The target is LPP20 lipoprotein from Bacteroidota, possibly a single domain of it.

Target sequence: MKLKFTYPLAAVLLAGSLLSSCGSKEVAVQEGEEIMIIPCSGSEYFTDEETFRANAFGESIDLNTAKNKALSNARAQLATDIQSVMKLVGDNYVVSREVNNREEVLERFEQNARTVVNQTLMGVRQICEVSTRTRNSDDQELFRYYVAIELSADALTQKYYNALSSDEVVRIDYNYERFKETFEEEMDNYRNGN

Starting nanobody, with both chains numbered sequentially: QVQLVESGGGLVQAGGSLRLSCAASESISSFHGLGWFRQAPGPEREFVATILTFVPETYYRNSVKGRFTISRDNAKNTVYLQMNNMKPEDTAVYYCAAVLGISITIPESFDYWGQGTQVTVSS

This is the structural model for those sequences.
Amino acid sequence: MKLKFTYPLAAVLLAGSLLSSCGSKEVAVQEGEEIMIIPCSGSEYFTDEETFRANAFGESIDLNTAKNKALSNARAQLATDIQSVMKLVGDNYVVSREVNNREEVLERFEQNARTVVNQTLMGVRQICEVSTRTRNSDDQELFRYYVAIELSADALTQKYYNALSSDEVVRIDYNYERFKETFEEEMDNYRNGN
Amino acid sequence: QVQLVESGGGLVQAGGSLRLSCAASESISSFHGLGWFRQAPGPEREFVATILTFVPETYYRNSVKGRFTISRDNAKNTVYLQMNNMKPEDTAVYYCAAVLGISITIPESFDYWGQGTQVTVSS
């Protein structure tokens, strides 16, 4: 009868050690170096291939007001980024399909983009929040609220395609899979060209 | 009214170890970070270490990294500085400090300060 009692305990200890090494960060600081840590702003909060993300902060002597400003600012940035990609998709469409009424079609792309973005911003997911306190020049407490939000590109792309397919001026003449590929390409172009 | 109280200072032989504690009068989660600064004879407090409260990140003066470890116990509202392999040049008054803003290594940016505790390393 072989006893493996000692190996399971050792394996558990090693697994525990591996788990304890995740996420900790120790940084060396040079003499006189000022390190400034901005919450919710790391690369994990950037737009990627599948997800739009934005981060912002708000500032106020009232914490709830700082929070509302931060969320408003983040949503505004997200809307700008999404609408910029949607504009690039419209520009691509009118060229690739040799549309005769280009300015009218581009105006409809923009109008549908604003509508779809406004509808989908209601469903953003908050993925980071940090509040800090500091002091203003009058020695009053001043709050900052930092936030990051995200929105899935898939749901957004589907809603935009449906709106453009129903638009009597645009009437998108290729299928969703091609539209999605175009959207993803322009999303990449936007990320890499900024 | 935030209060920070240091303890654990004293005399230690070179190569020895000492542990400082800093007890806060309120939850340390209400700060962006807490840290240690030191002042030897001379005009300026120098950065030693900072621990952030919202992420598991620690920052160390280059000359102490690997020898000193900053840690926190949120339940006790306490921050610790474990000082190992101490050298005569570590002799100083050590101050605990808390920061509300985003600048975490500059003494002028810290909002609350303890009274200081003397650490002396004999050769």
């Amino acid at each position: 009868m072989k006893l493996k009692f000692t190996y399971p305990l050792a394996a558990v200890l090693l697994a525990g050690s591996l788990l304890s090494s995740c996420g900790s960060k120790e940084v060396a600081v040079q003499e006189g170096e000022e390190i400034m840590i901005i919450p919710c702003s790391g690369s994990e909060y950037f737009t990627d291939e599948e997800t739009f993300r934005a981060n912002a902060f708000g500032e106020s002597i009232d914490l709830n007001t700082a929070k509302n400003k931060a969320l408003s600012n983040a949503r505004a940035q997200l809307a700008t980024d999404i609408q910029s990609v949607m504009k690039l998709v419209g520009d691509n469409y009118v060229v690739s399909r040799e549309v005769n009424n280009r300015e009218e079609v581009l105006e409809r792309f923009e109008q549908n983009a604003r509508t779809v973005v406004n509808q989908t911003l209601m469903g953003v997911r908050q993925i980071c929040e940090v509040s800090t306190r500091t002091r203003n020049s009058d020695d009053q407490e001043l709050f900052r609220y930092y936030v990051a939000i995200e929105l899935s590109a898939d749901a957004l792309t589907q809603k935009y395609y449906n709106a453009l397919s129903s638009d009597e001026v645009v009437r998108i003449d290729y299928n969703y899979e091609r539209f999605k590929e175009t959207f993803e390409e322009e999303m990449d172009n936007y990320r890499n060209g900024n | 009214q935030v209060q920070l109280v240091e303890s654990g200072g004293g005399l230690v032989q070179a190569g020895g170890s000492l542990r400082l504690s800093c007890a806060a009068s309120e939850s340390i989660s209400s700060f962006h970070g807490l840290g240690w600064f030191r002042q030897a004879p001379g005009p300026e407090r120098e950065f030693v270490a900072t621990i952030l409260t919202f992420v598991p990140e620690t920052y160390y003066r280059n000359s102490v990294k690997g020898r000193f470890t900053i840690s926190r116990d949120n339940a006790k509202n306490t921050v610790y500085l474990q000082m190992n392999n101490m050298k005569p040049e570590d002799t100083a008054v050590y101050y605990c400090a808390a920061v509300l803003g985003i600048s975490i290594t500059i003494p002028e940016s810290f909002d609350y300060w303890g009274q200081g505790t003397q650490v002396t390393v004999s050769s």

Every structure and outcome here is a computational prediction, and none comes from an experiment.

## Candidate 1: I106K

The template, meaning the best design so far, is initially the starting nanobody. Its CDR3 residue I106 rests against target E34. Following I106K, the complex is predicted to be about equally stable, so the template stays. Lysine keeps the contact but shows no salt bridge, which may be why its charge adds little.

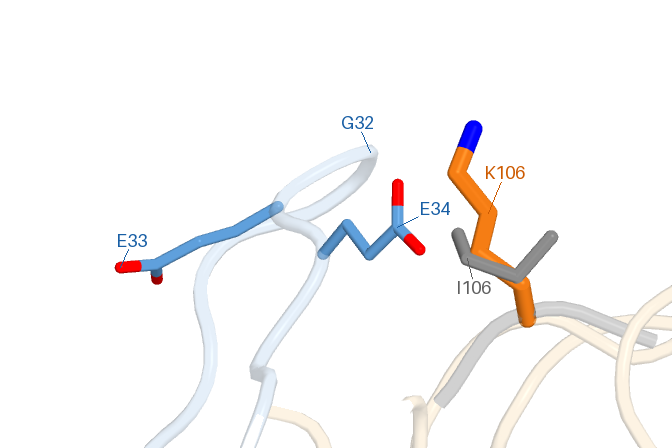
I106K beside target E33 and E34, with the old side chain gray, the new one orange and the target's residues blue. Dashes in these pictures mark polar contacts in a single prediction; the text follows the consensus of the predictions, so the two can differ.

## Candidate 2: P56T+I104S+I106V

P56 in CDR2 meets target S24 and K25, while in CDR3, I104 lies against target I35 and I37, and I106 against E34. This variant's predicted affinity sinks far below the template's. It has no reliable binding arrangement, but serine plausibly gives up useful hydrophobic contact.

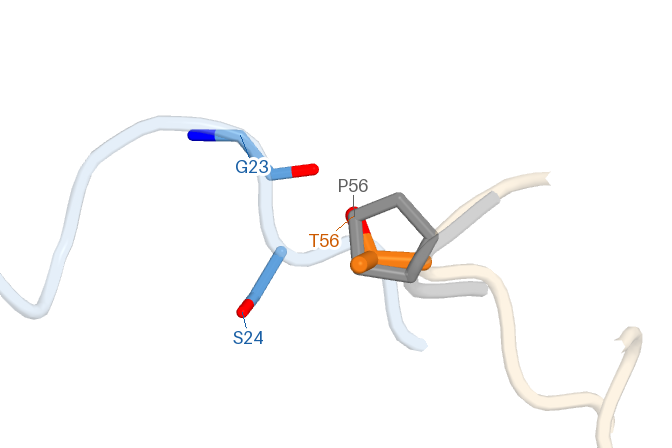
P56T near target G23 and S24, overlaid on the template's pose.

## Candidate 3: G101S

G101 in CDR3 shares a backbone hydrogen bond with target R133. The computed binding outlook is likely neutral, and the template stands. Serine only grazes target R133 and T134, while binder F54 and I102 reach target I37 and I38 respectively, perhaps offsetting the lost bond.

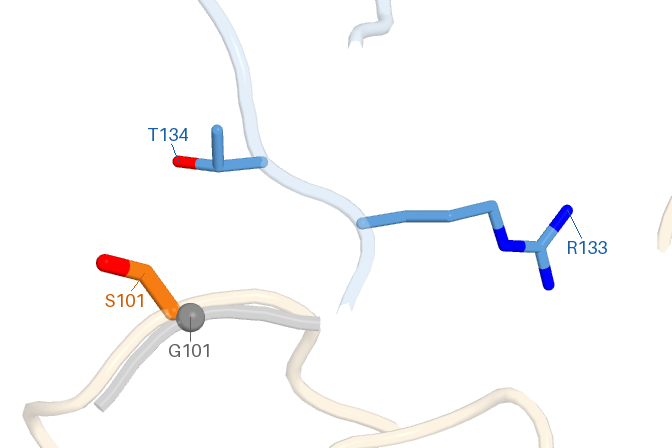
G101S beside target R133 and T134.

## Candidate 4: Y59F

Y59 in CDR2 covers target V27, V29, I35 and I37. Following Y59F, the nanobody is expected to bind about as strongly as before, so tyrosine stays. Phenylalanine covers the same hydrophobic patch, suggesting that the hydroxyl is dispensable. Binder F54 also picks up target I37.

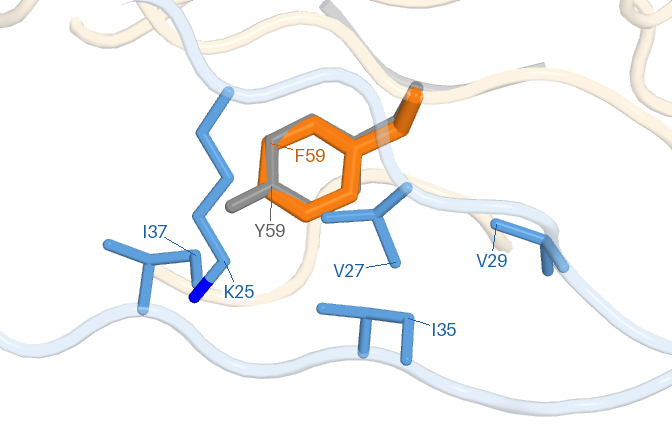
Y59F with target V27, V29, I35 and I37.

## Candidate 5: L52W+I102W+Y112Q

L52 in CDR2 and I102 in CDR3 both touch target I37, and CDR3's Y112 hydrogen bonds to target R135. The modelled complex is far less stable after these substitutions. Its geometry is uncertain, though two tryptophans may overcrowd the space around target I37.

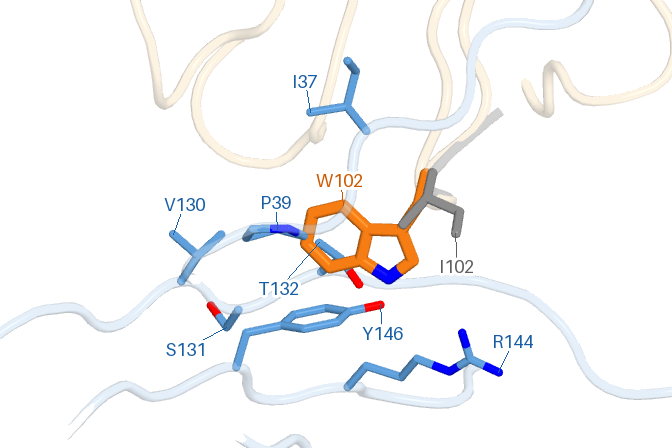
I102W near target I37, P39 and T132, overlaid on the template's pose.

## Candidate 6: Y59W+I102L+I106T

Binder Y59 sits on the hydrophobic patch, I102 on target M36 and I37, and I106 on target E34. Predicted affinity falls far below the template's, with no trustworthy contacts to inspect. Tryptophan and leucine are still hydrophobic, so shape may matter, but the threonine could also contribute.

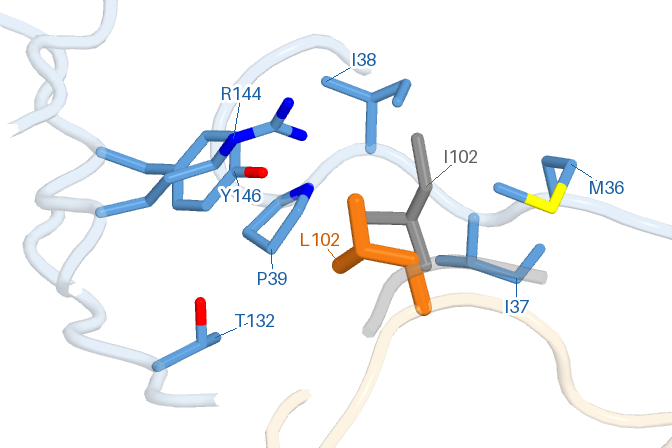
I102L with target M36, I37, I38 and P39.

## Candidate 7: E57L+L100I+S103Y

E57 in CDR2 touches target K25. In CDR3, L100 meets target R133 and T134, and S103 hydrogen bonds to target E34. The predicted binding outlook is strongly negative, and the nanobody's placement is unclear. Losing an acid beside lysine and a small donor beside glutamate could both hurt.

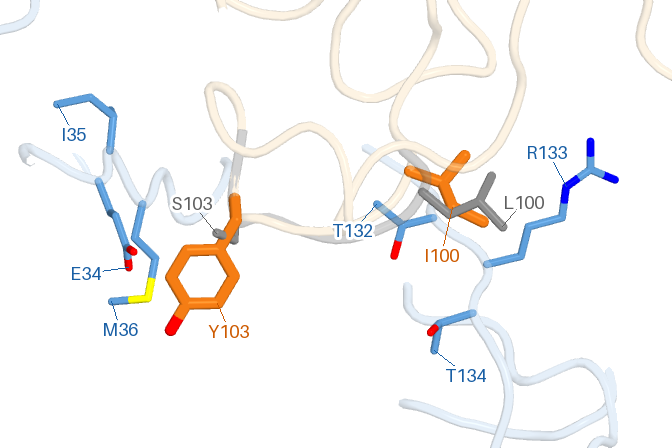
L100I and S103Y with target E34, M36, R133 and T134.

## Candidate 8: F54M+Y59R+L100H

F54 in CDR2 contacts target P39 and V130, Y59 covers the hydrophobic patch, and L100 meets target R133 and T134. This candidate is expected to bind far more weakly. No dependable structure emerges, but placing a charged arginine on valines and isoleucines is a likely cost.

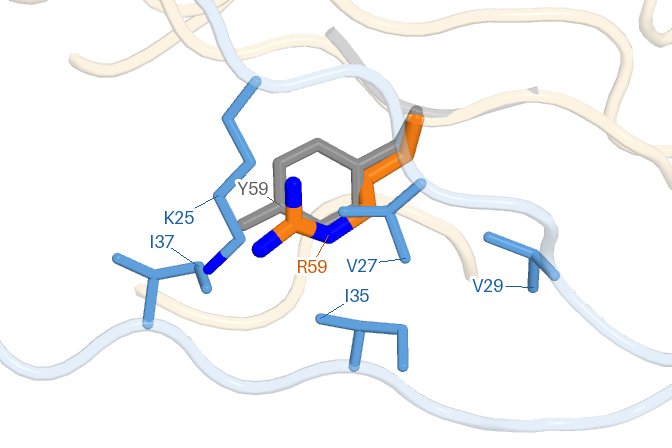
Y59R near target V27, V29, I35 and I37, overlaid on the template's pose.

## Candidate 9: F31W+L52G+D111Y

F31 in CDR1 and D111 in CDR3 only brush target R133 and R135 respectively, while binder L52 leans on target I37. The complex is predicted to be less stable, and its arrangement is unresolved. Glycine may leave a gap where leucine met the target.

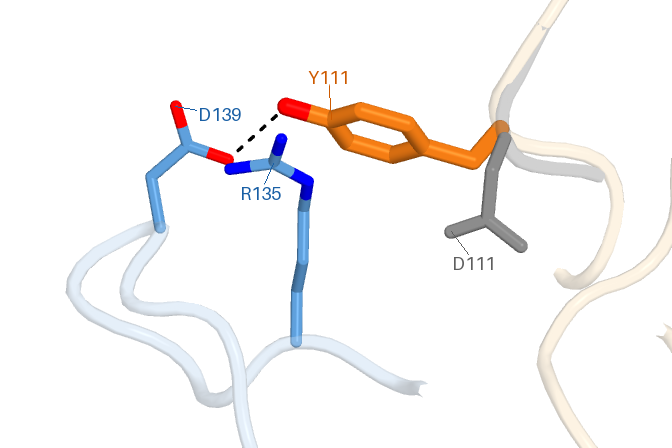
D111Y beside target R135 and D139.

## Candidate 10: F54Y+L100W+G101L

Binder F54 lies against target P39 and V130, while L100 and G101 both engage target R133. The variant's computed affinity drops far below the template's. Without reliable contacts, one guess is that two larger neighboring side chains push CDR3 off the target strand.

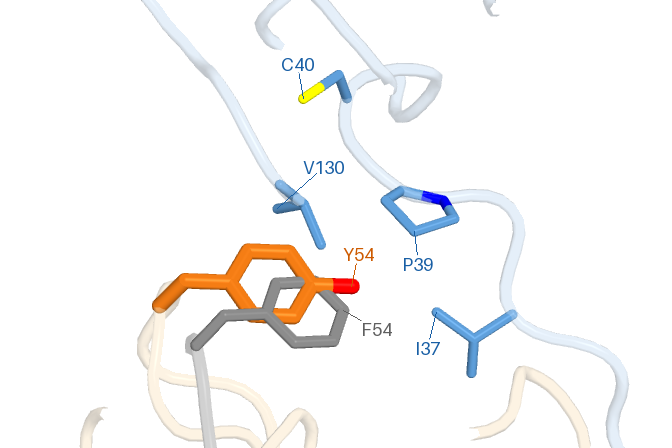
F54Y with target I37, P39, C40 and V130.

## Candidate 11: S30D+L52G+S103P

S30 in CDR1 skims target R133, while binder L52 touches target I37 and S103 bonds to target E34. The modelled binding outlook is much poorer, with no settled arrangement. Proline removes a hydroxyl and constrains the backbone, which could disturb CDR3 and compound the loss of leucine.

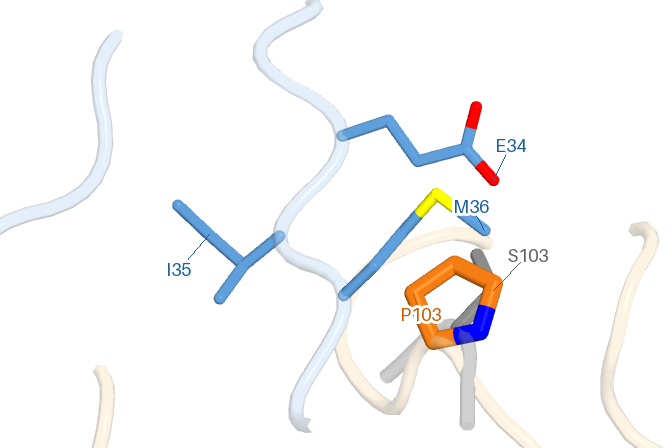
S103P near target E34, I35 and M36, overlaid on the template's pose.

## Candidate 12: L100F+I102W+T105L

All three positions are in CDR3. L100 meets target R133 and T134, I102 meets target M36 and I37, and T105 hydrogen bonds to the target backbone at E33 and I35. Binding is predicted to be far weaker. The new contacts are uncertain, but leucine cannot replace threonine's hydroxyl, and the aromatics may not fit.

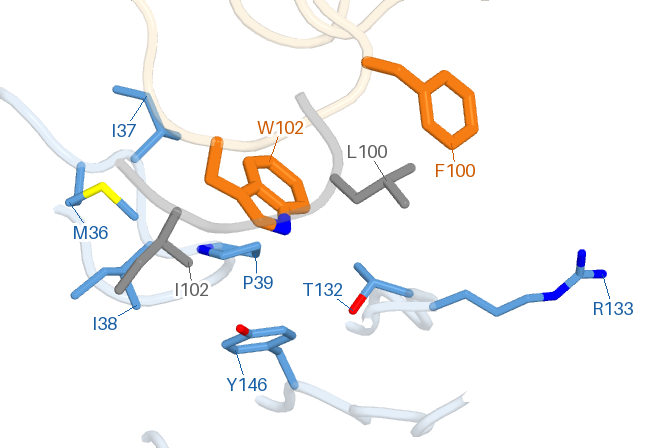
I102W and L100F with target M36, I37, T132 and R133.

## Candidate 13: S30D+S103L+I106Y

Binder S30 lightly touches target R133, and binder S103 and I106 both contact target E34. The computed complex is far less stable and has no clear geometry. Serine's lost hydrogen bond and extra bulk around target E34 are possible causes.

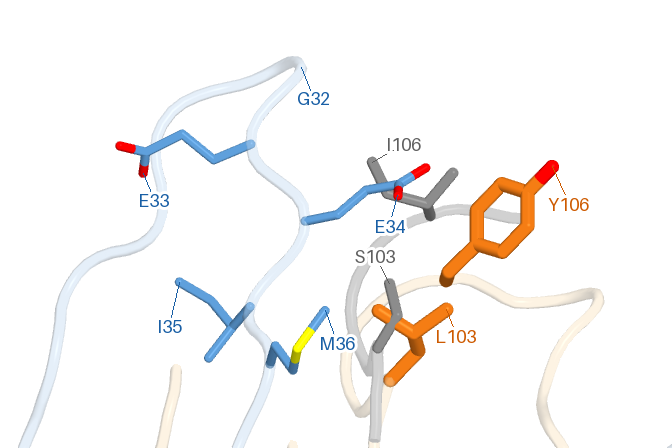
S103L and I106Y with target E33, E34 and I35.

## Candidate 14: E57D+S103A+T105K

Binder E57 lies against target K25, S103 bonds to target E34, and T105 bonds to the adjacent target backbone. Expected affinity lands far below the template's. The nanobody cannot be placed reliably, though removing two hydrogen bonding hydroxyls could loosen CDR3.

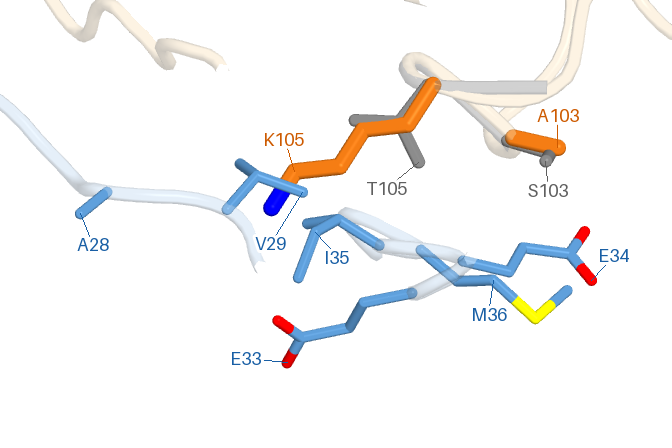
T105K and S103A near target V29, E33, E34 and I35, overlaid on the template's pose.

## Candidate 15: H32F

H32 in CDR1 touches target P39 and T132. The predicted binding outlook is positive, and this candidate becomes the template. Phenylalanine keeps both contacts and adds target I37 and V130. A nonpolar ring probably suits this largely hydrophobic surface better than histidine does.

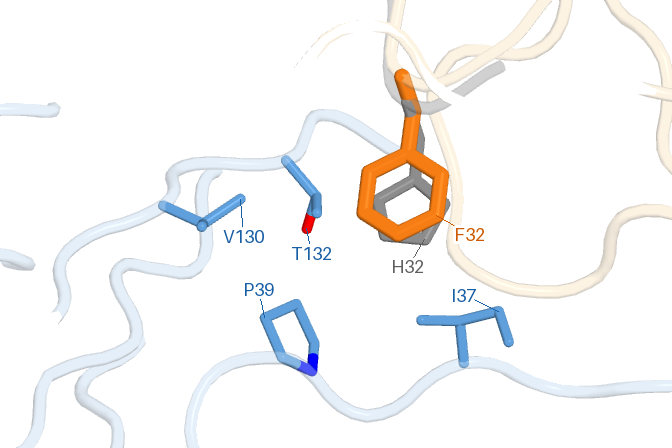
H32F with target I37, P39, V130 and T132.

## Candidate 16: P56D+T58W+G101S

In CDR2, P56 touches target S24 and bonds to the backbone of K25, while T58 pairs with the target backbone at K25 and V27. In this template, G101 only grazes target R133 and T134. Following these substitutions, the nanobody is predicted to bind more strongly, and all three carry forward.

W58 keeps the backbone pairing and spreads over target S24, K25 and E26, while binder D56 and S101 make only glancing contact. Tryptophan's broad surface may outweigh the hydrogen bonds lost at target K25, but no candidate tests it alone.

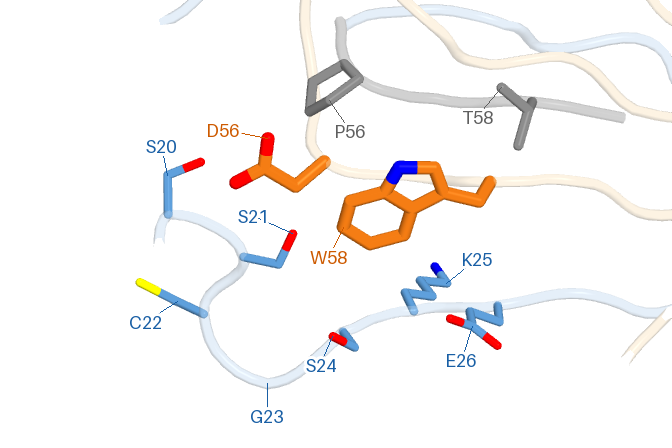
T58W and P56D with target S24, K25 and E26.

## Candidate 17: Y59K

Binder Y59 still covers target V27, V29, I35 and I37. Following Y59K, the predicted complex is far less stable, so the template stays. No reliable arrangement emerges. Since phenylalanine is tolerated here, the likely problem is trading a ring for a flexible, charged chain on a hydrophobic surface.

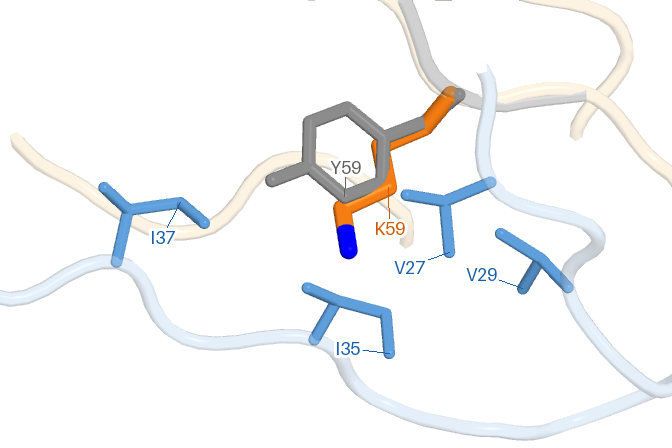
Y59K near target V27, V29, I35 and I37, overlaid on the template's pose.

## What this target wants

The best design is candidate 16, carrying H32F+P56D+T58W+G101S. Its predicted binding is far better than the starting nanobody's, with moderate confidence in the modelled interface.

Final sequence: QVQLVESGGGLVQAGGSLRLSCAASESISSFFGLGWFRQAPGPEREFVATILTFVDEWYYRNSVKGRFTISRDNAKNTVYLQMNNMKPEDTAVYYCAAVLSISITIPESFDYWGQGTQVTVSS

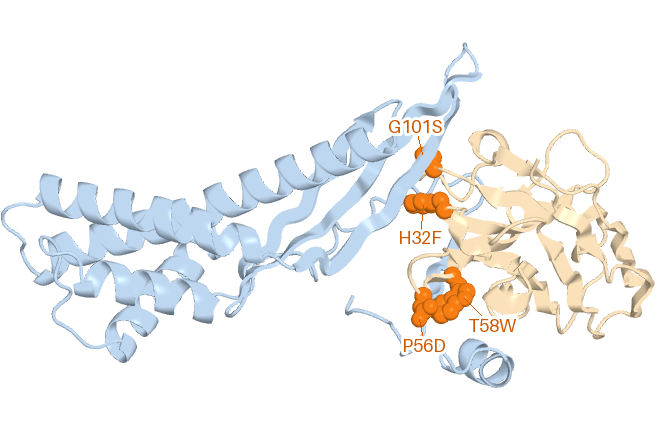
The whole final complex, with the target pale blue, the binder pale orange and the side chains of H32F+P56D+T58W+G101S as orange spheres.

The predictions favor backbone pairing backed by hydrophobic cover. Binder W58 and framework residues Y60 and N62 hydrogen bond along the target strand from K25 to V29. In CDR3, L100, I102 and I104 pair with target R133, I37 and I35 respectively. Binder E57 and R61 add salt bridges to target K25 and E31.

The clearest side chain preferences come from single substitutions: phenylalanine over histidine at binder position 32, and tyrosine or phenylalanine over lysine at 59. Position 101 tolerates serine, and 106 tolerates lysine. More tentatively, the combined substitutions favor tryptophan at 58, the existing hydrophobic residues at 52, 54, 100, 102 and 104, and small hydroxyl side chains at 103 and 105.

The predictions argue against positive charge at binder position 59, and against changing several CDR3 contacts together, especially by adding bulk or removing the hydroxyls that bond to target E33 through I35.